The target is a bacterial four-helix bundle protein.

Target sequence: MPGRKYGDFRDLEVWQQCREIRREIWQLAKTFPNTEKFRLSDQMIRSSRSATDCIAEGYGRYHYQENIQFCRHARGSLFELMNQVDTVLDCGYTNEQYSNKLIDKIQNAIRTLNGYIRYLQNQKESAKQKNSKT

Starting nanobody, numbered sequentially along the chain: EVQLVESGGGLVQAGGSLRLFCAASGFTVSDYNIAWLRQAPGKRREWVALIRTDGSTRYADSVKDRFTISRDNAKNTVSLQMNSLKPEDTAIYFCARQNPHQLDLWGQGTQVTVSS

Every structure and outcome here comes from computation, so better and worse describe predicted interfaces rather than measured affinities.

## Variant 1

The edits are L to F at position 50 and L to R at position 103; predicted binding is diminished. In the starting design, binder L50 in CDR2 grazes target E13, and binder L103 in CDR3 makes a backbone-to-backbone hydrogen bond with target D11. The variant has no reliable placement, and neither edit can be blamed alone. The start remains the working design.

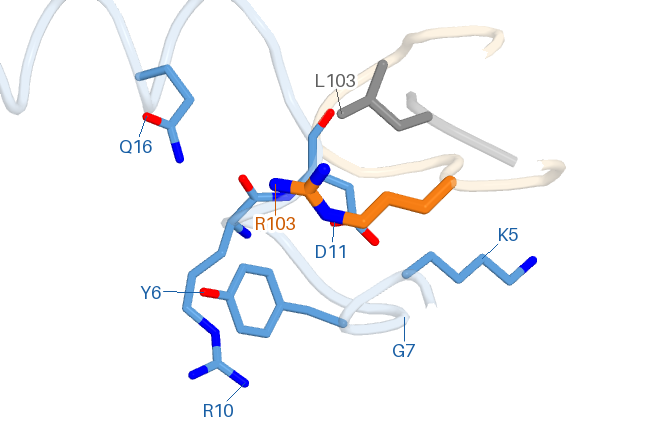
L to R at position 103, laid onto the earlier pose near target R10, D11 and Q16, with the old side chain gray, the new one orange and target residues blue. Each close-up shows one of several predicted models, with close polar atoms joined by dashes; the text follows the consensus of the predictions, so the two can differ.

## Variant 2

Consider Q to M at position 98 and D to S at position 104, both in CDR3. Relative to the working design, predicted affinity is lowered. Binder Q98 hydrogen-bonds to target E13, and the binder's D104 lightly brushes target K5. Methionine cannot donate that bond and serine removes a negative charge near a lysine, but the pose is too uncertain to show which matters. Both edits are dropped.

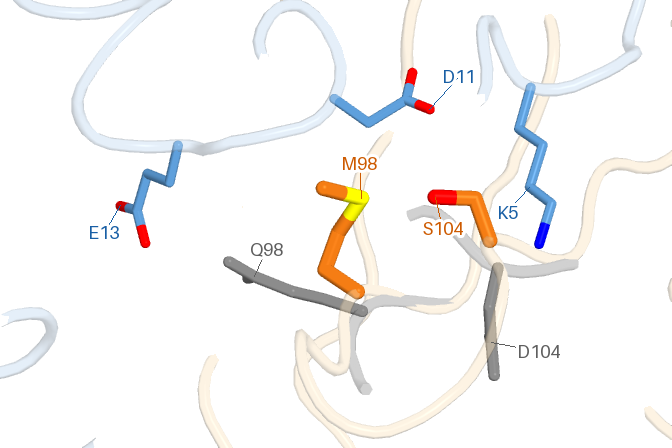
Q to M at position 98 and D to S at position 104, laid onto the earlier pose beside target K5, D11 and E13.

## Variant 3

With P to N at position 100, predicted affinity rises far above that of the working design. This CDR3 residue rests against target Y119 both before and after, so the contacts do not explain the gain. Replacing proline frees the backbone and adds an NH group, which may help the loop settle. N100 is carried forward.

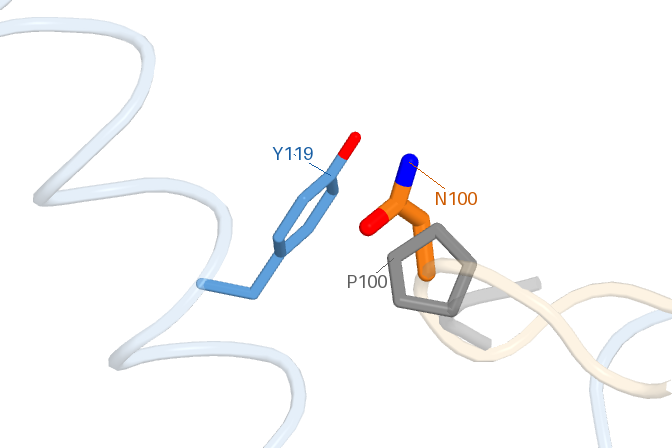
P to N at position 100, beside target Y119.

## Variant 4

In the event of L to H at position 50, affinity is expected to decrease. Histidine only grazes target E13, as leucine does. Meanwhile binder R58 trades its salt bridge with target E13 and its contact with Q17 for a salt bridge with target D104 and a contact with N108. Binder Q102 also loses its hydrogen bond to target Y59. The histidine seems to disturb the interface without adding a bond of its own, and L50 stays.

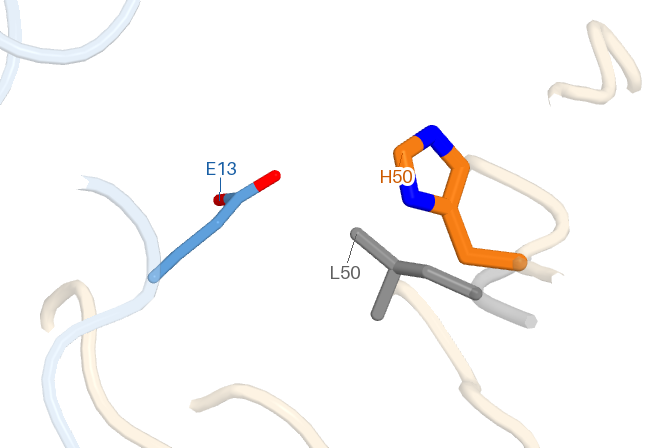
L to H at position 50, beside target E13.

## Variant 5

Modelling R to T at position 52 with R to M at position 58 suggests much poorer binding. Both CDR2 arginines form salt bridges with target E13, and R58 also lies against target Q17. The neutral replacements leave no dependable pose, plausibly because the glutamate loses both positive partners at once. The working design is unchanged.

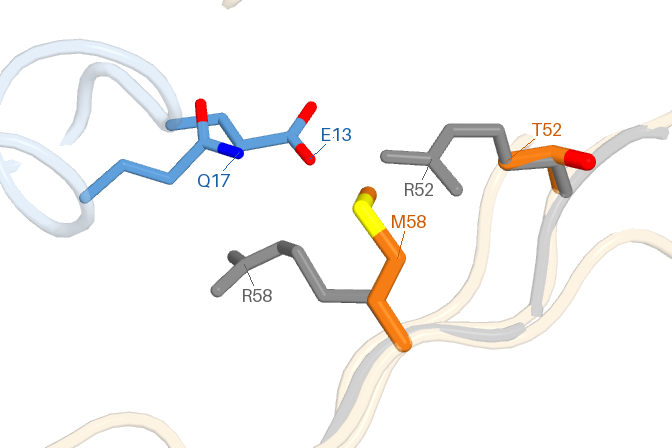
R to M at position 58 and R to T at position 52, laid onto the earlier pose near target E13 and Q17.

## Variant 6

The prediction for L to Q at position 103 is strongly affinity-reducing. The backbone bond from binder L103 to target D11 could in principle form with glutamine too, yet the variant cannot be placed with confidence. The leucine side chain may help hold CDR3 in the shape that bond requires. It is retained.

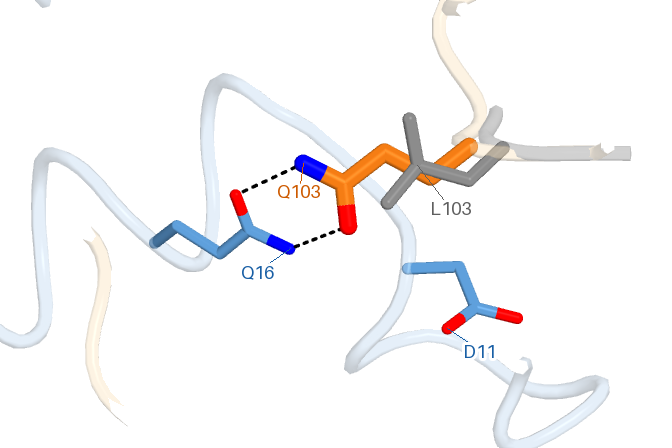
L to Q at position 103, with target D11 and Q16.

## Variant 7

The edit is Q to K at position 98; predicted binding is greatly diminished. Lysine might seem a natural replacement for the hydrogen bond from binder Q98 to acidic target E13, but no convincing pose emerges. The longer, charged side chain may not fit beside a glutamate already engaged by binder R52 and R58. The edit is discarded.

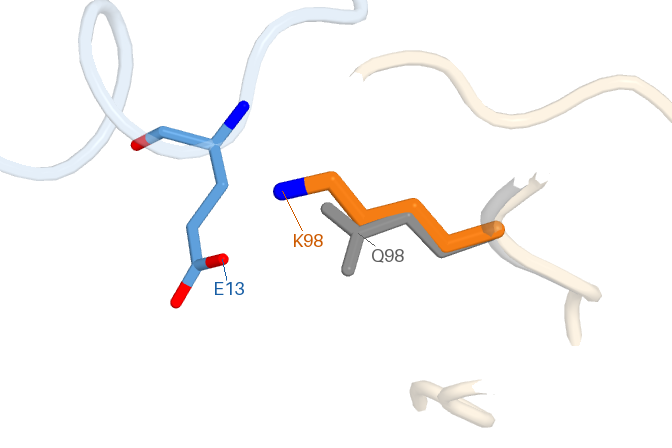
Q to K at position 98, laid onto the earlier pose beside target E13.

## Variant 8

Consider H to Y at position 101 and Q to Y at position 102, both in CDR3. Predicted affinity is lowered. Binder Y101 keeps the histidine's hydrogen bond to the backbone of target G115 and its contacts with G115, Y116 and Y119. Binder Q102 touches target L12 and hydrogen-bonds to Y59, whereas Y102 lies against target L12, Y59, Y116 and Y119 and hydrogen-bonds to Y116.

However, the pose shifts. Binder R45 gains a salt bridge with target D11 but loses its bond to the backbone of target R4, and the backbone bond between binder L103 and target D11 disappears. Binder D61 also comes near the like-charged target E20. The extra aromatic contact apparently fails to repay these changes, and neither edit is kept.

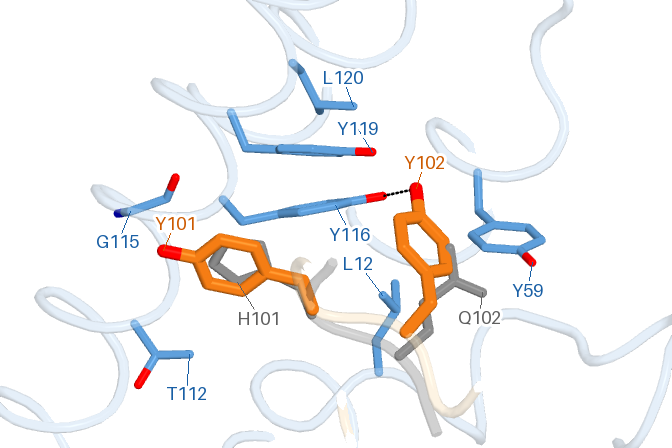
H to Y at position 101 and Q to Y at position 102, among target L12, Y59, G115, Y116 and Y119.

## Variant 9

With L to Y at position 103, predicted affinity sinks far below that of the working design. Leucine's backbone bond to target D11 gives way to an unresolved pose. A bulky ring evidently serves no better than glutamine, which fits a need for leucine's particular shape. L103 stays.

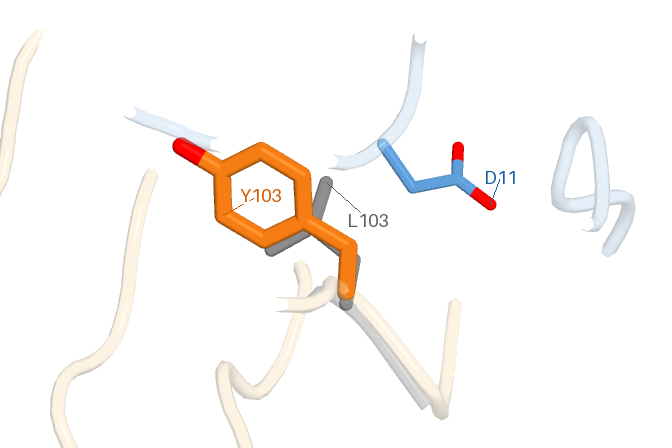
L to Y at position 103, beside target D11.

## Variant 10

In the event of L to M at position 103, affinity is expected to decrease. Methionine touches target D11, but the backbone hydrogen bond is gone. This closer hydrophobic match costs less than glutamine or tyrosine, though it seems unable to position the backbone as branched leucine does. The edit is dropped.

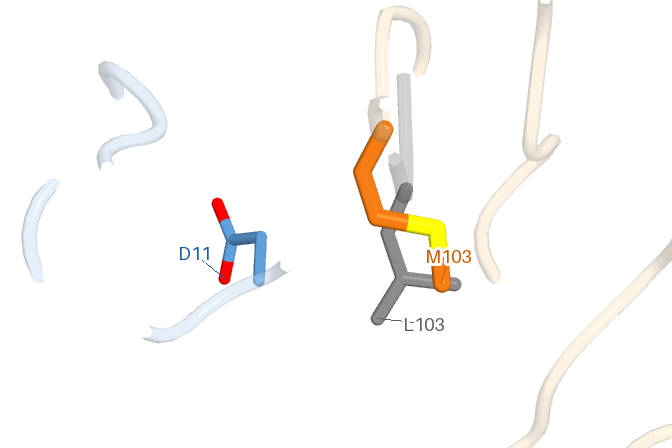
L to M at position 103, beside target D11.

## Variant 11

Modelling R to F at position 58 suggests much poorer binding. Binder R58 lies along target E13 and Q17 and forms a salt bridge with E13. Phenylalanine offers neither charge nor a hydrogen-bond donor to this polar surface, and the placement becomes unreliable. Losing R58 is thus costly even with R52 present, so it is retained.

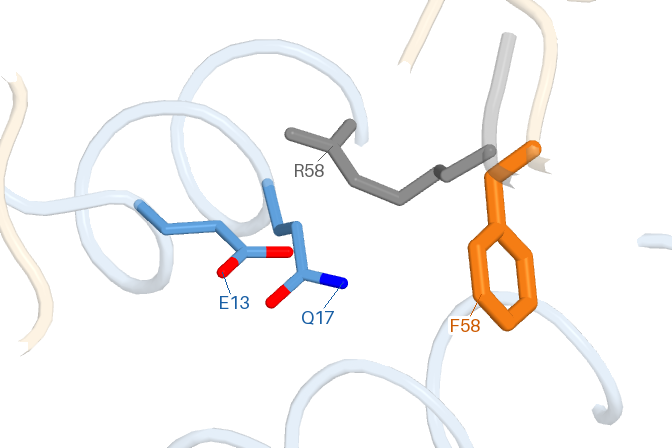
R to F at position 58, near target E13 and Q17.

## Variant 12

The prediction for L to P at position 50 is affinity-reducing. Proline, like leucine, makes only glancing contact with target E13. Binder I92 gains a contact with target P2, but binder R58 leaves target Q17 and binder H101 loses its bond to the backbone of target G115. Proline may distort the strand leading into CDR2, with effects across the interface. It is not kept.

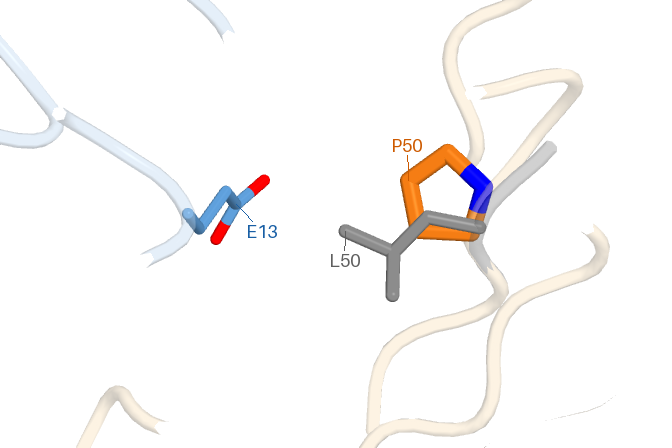
L to P at position 50, beside target E13.

## Variant 13

The edit is Q to N at position 102; predicted binding is diminished. Binder Q102 rests on target L12 and hydrogen-bonds to Y59, while asparagine only skims target D11 and L12. The neighbouring backbone bond from binder L103 to target D11 is lost too. The shorter amide probably lacks the reach, and Q102 stays.

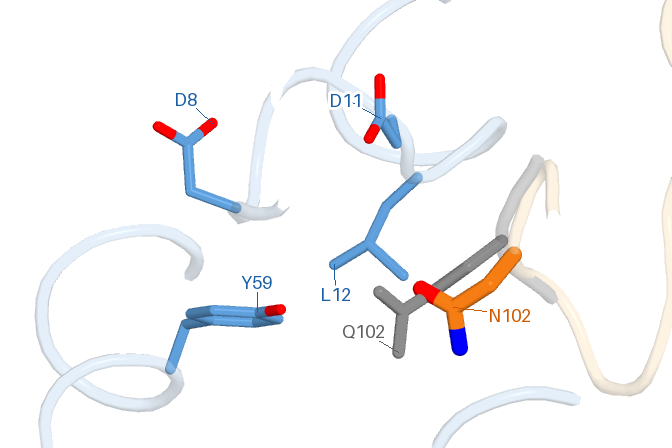
Q to N at position 102, with target D8, D11, L12 and Y59.

## Variant 14

Consider Q to A at position 98. Relative to the working design, predicted affinity is raised. Alanine gives up the hydrogen bond to target E13 and simply sits against it, while binder N33 in CDR1 now bonds to that glutamate. In the binder's framework, R45 gains a backbone hydrogen bond to target R19 and E46 a salt bridge with target R23. Binder R52 loses its salt bridge with target E13, and binder W47 leaves target E13 and Q16.

A small side chain may leave room for this rearrangement, consistent with the poorer results for variants carrying methionine or lysine here. A98 joins N100 in the working design.

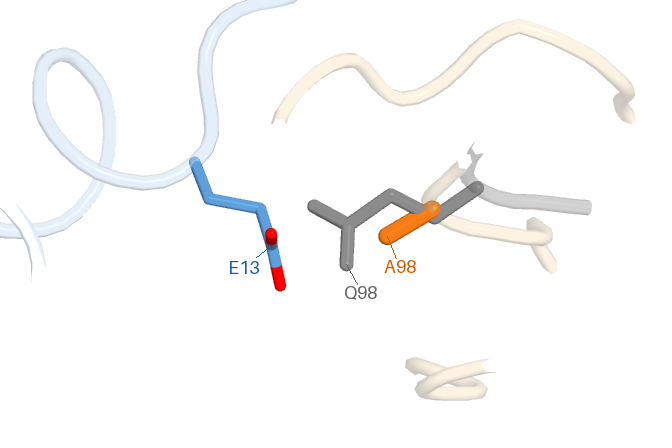
Q to A at position 98, beside target E13.

## Variant 15

With L to H at position 50 and R to Y at position 52, predicted affinity rises above that of the working design. Where leucine only grazes target E13, binder H50 presses against it and forms a hydrogen bond. Binder R52 has no steady partner by now, whereas Y52 hydrogen-bonds to target Q17. These bonds appear to outweigh the lost salt bridge from binder E46 to target R23 and the approach of binder R44 to the like-charged target R22.

H50 fared worse in variant 4, so its value probably depends on Y52, A98 or both. The gain belongs to the pair of edits, and both are carried forward.

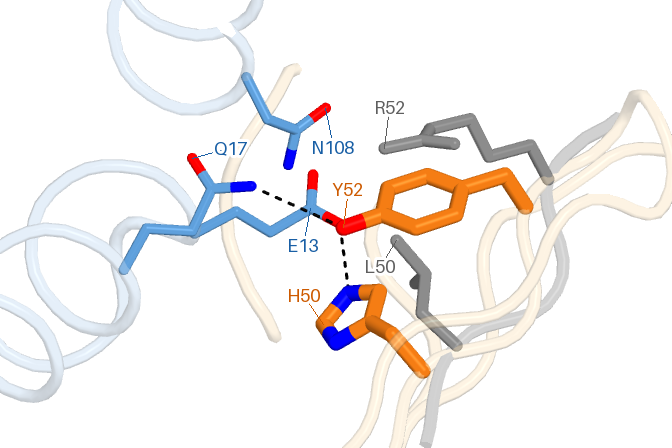
L to H at position 50 and R to Y at position 52, with target E13, Q17 and N108.

## Variant 16

In the event of A to K at position 98 and L to H at position 103, affinity is expected to decrease sharply. Binder A98 sits against target E13 and binder L103 makes the backbone bond to target D11; the variant has no trustworthy pose. The edits cannot be separated, though each echoes an earlier loss at its position. Both are discarded.

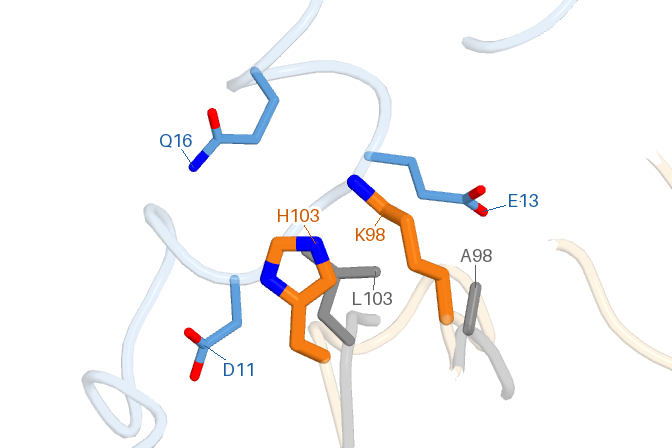
A to K at position 98 and L to H at position 103, laid onto the earlier pose near target D11, E13 and Q16.

## Variant 17

Modelling Y to L at position 52 suggests much poorer binding. Leucine cannot replace the hydrogen bond from binder Y52 to target Q17, and the pose becomes uncertain. The tyrosine's hydroxyl, its longer reach or both probably matter, and Y52 is retained.

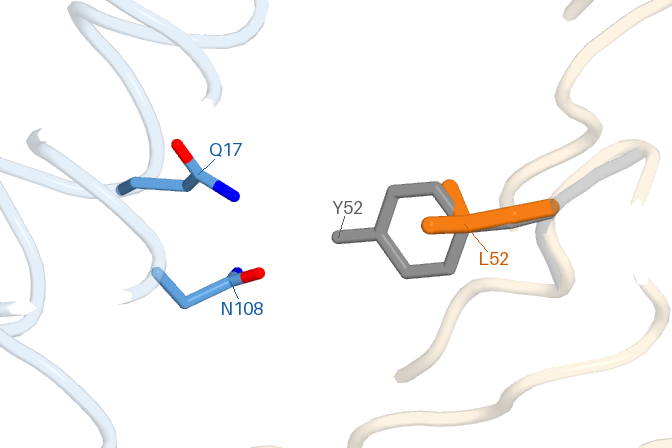
Y to L at position 52, laid onto the earlier pose near target Q17 and N108.

## The final design

The best design overall is variant 15, which differs from the start by H50, Y52, A98 and N100. Its modelled interface is confident, and its predicted binding is far better than that of the start.

Final sequence: EVQLVESGGGLVQAGGSLRLFCAASGFTVSDYNIAWLRQAPGKRREWVAHIYTDGSTRYADSVKDRFTISRDNAKNTVSLQMNSLKPEDTAIYFCARANNHQLDLWGQGTQVTVSS

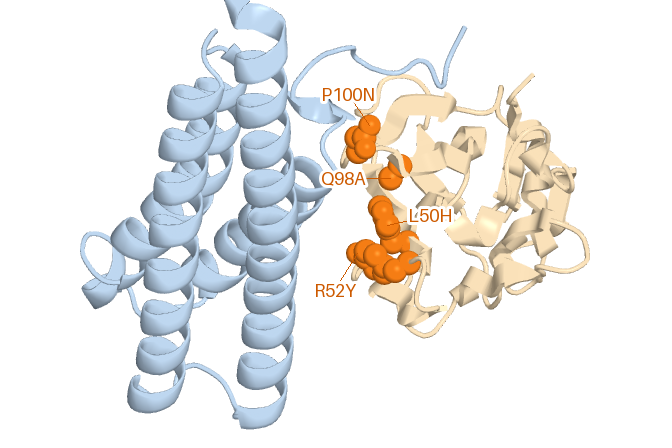
The whole final complex, with the target pale blue, the binder pale orange and side chains that differ from the start as orange spheres.

## What the target wants

Around target E13 and Q17, the predictions favor neutral hydrogen-bonding groups with room to settle. Binder N33 and H50 bond to E13, a small A98 sits against it, and binder Y52 reaches Q17. They also favor arginine at binder position 58, which in the final model pairs with target D104 and touches N108.

In CDR3, the favored pattern is asparagine over proline at 100, against target Y119; histidine at 101, against target G115, Y116 and Y119; glutamine at 102, against target L12; and leucine at 103, whose backbone bonds to target D11. The framework contributes too, with binder R45 and W106 on the target's N-terminal loop, binder W47 against target E20, and binder D61 paired with target K105.

The predictions disfavor every tested replacement of binder L103, lysine at 98, proline at 50, leucine at 52, phenylalanine at 58, a shorter amide at 102, and paired tyrosines at 101 and 102. Added bulk or an opposite charge is not enough by itself, and the modelled interface fares best when new bonds leave the backbone contact with target D11 intact.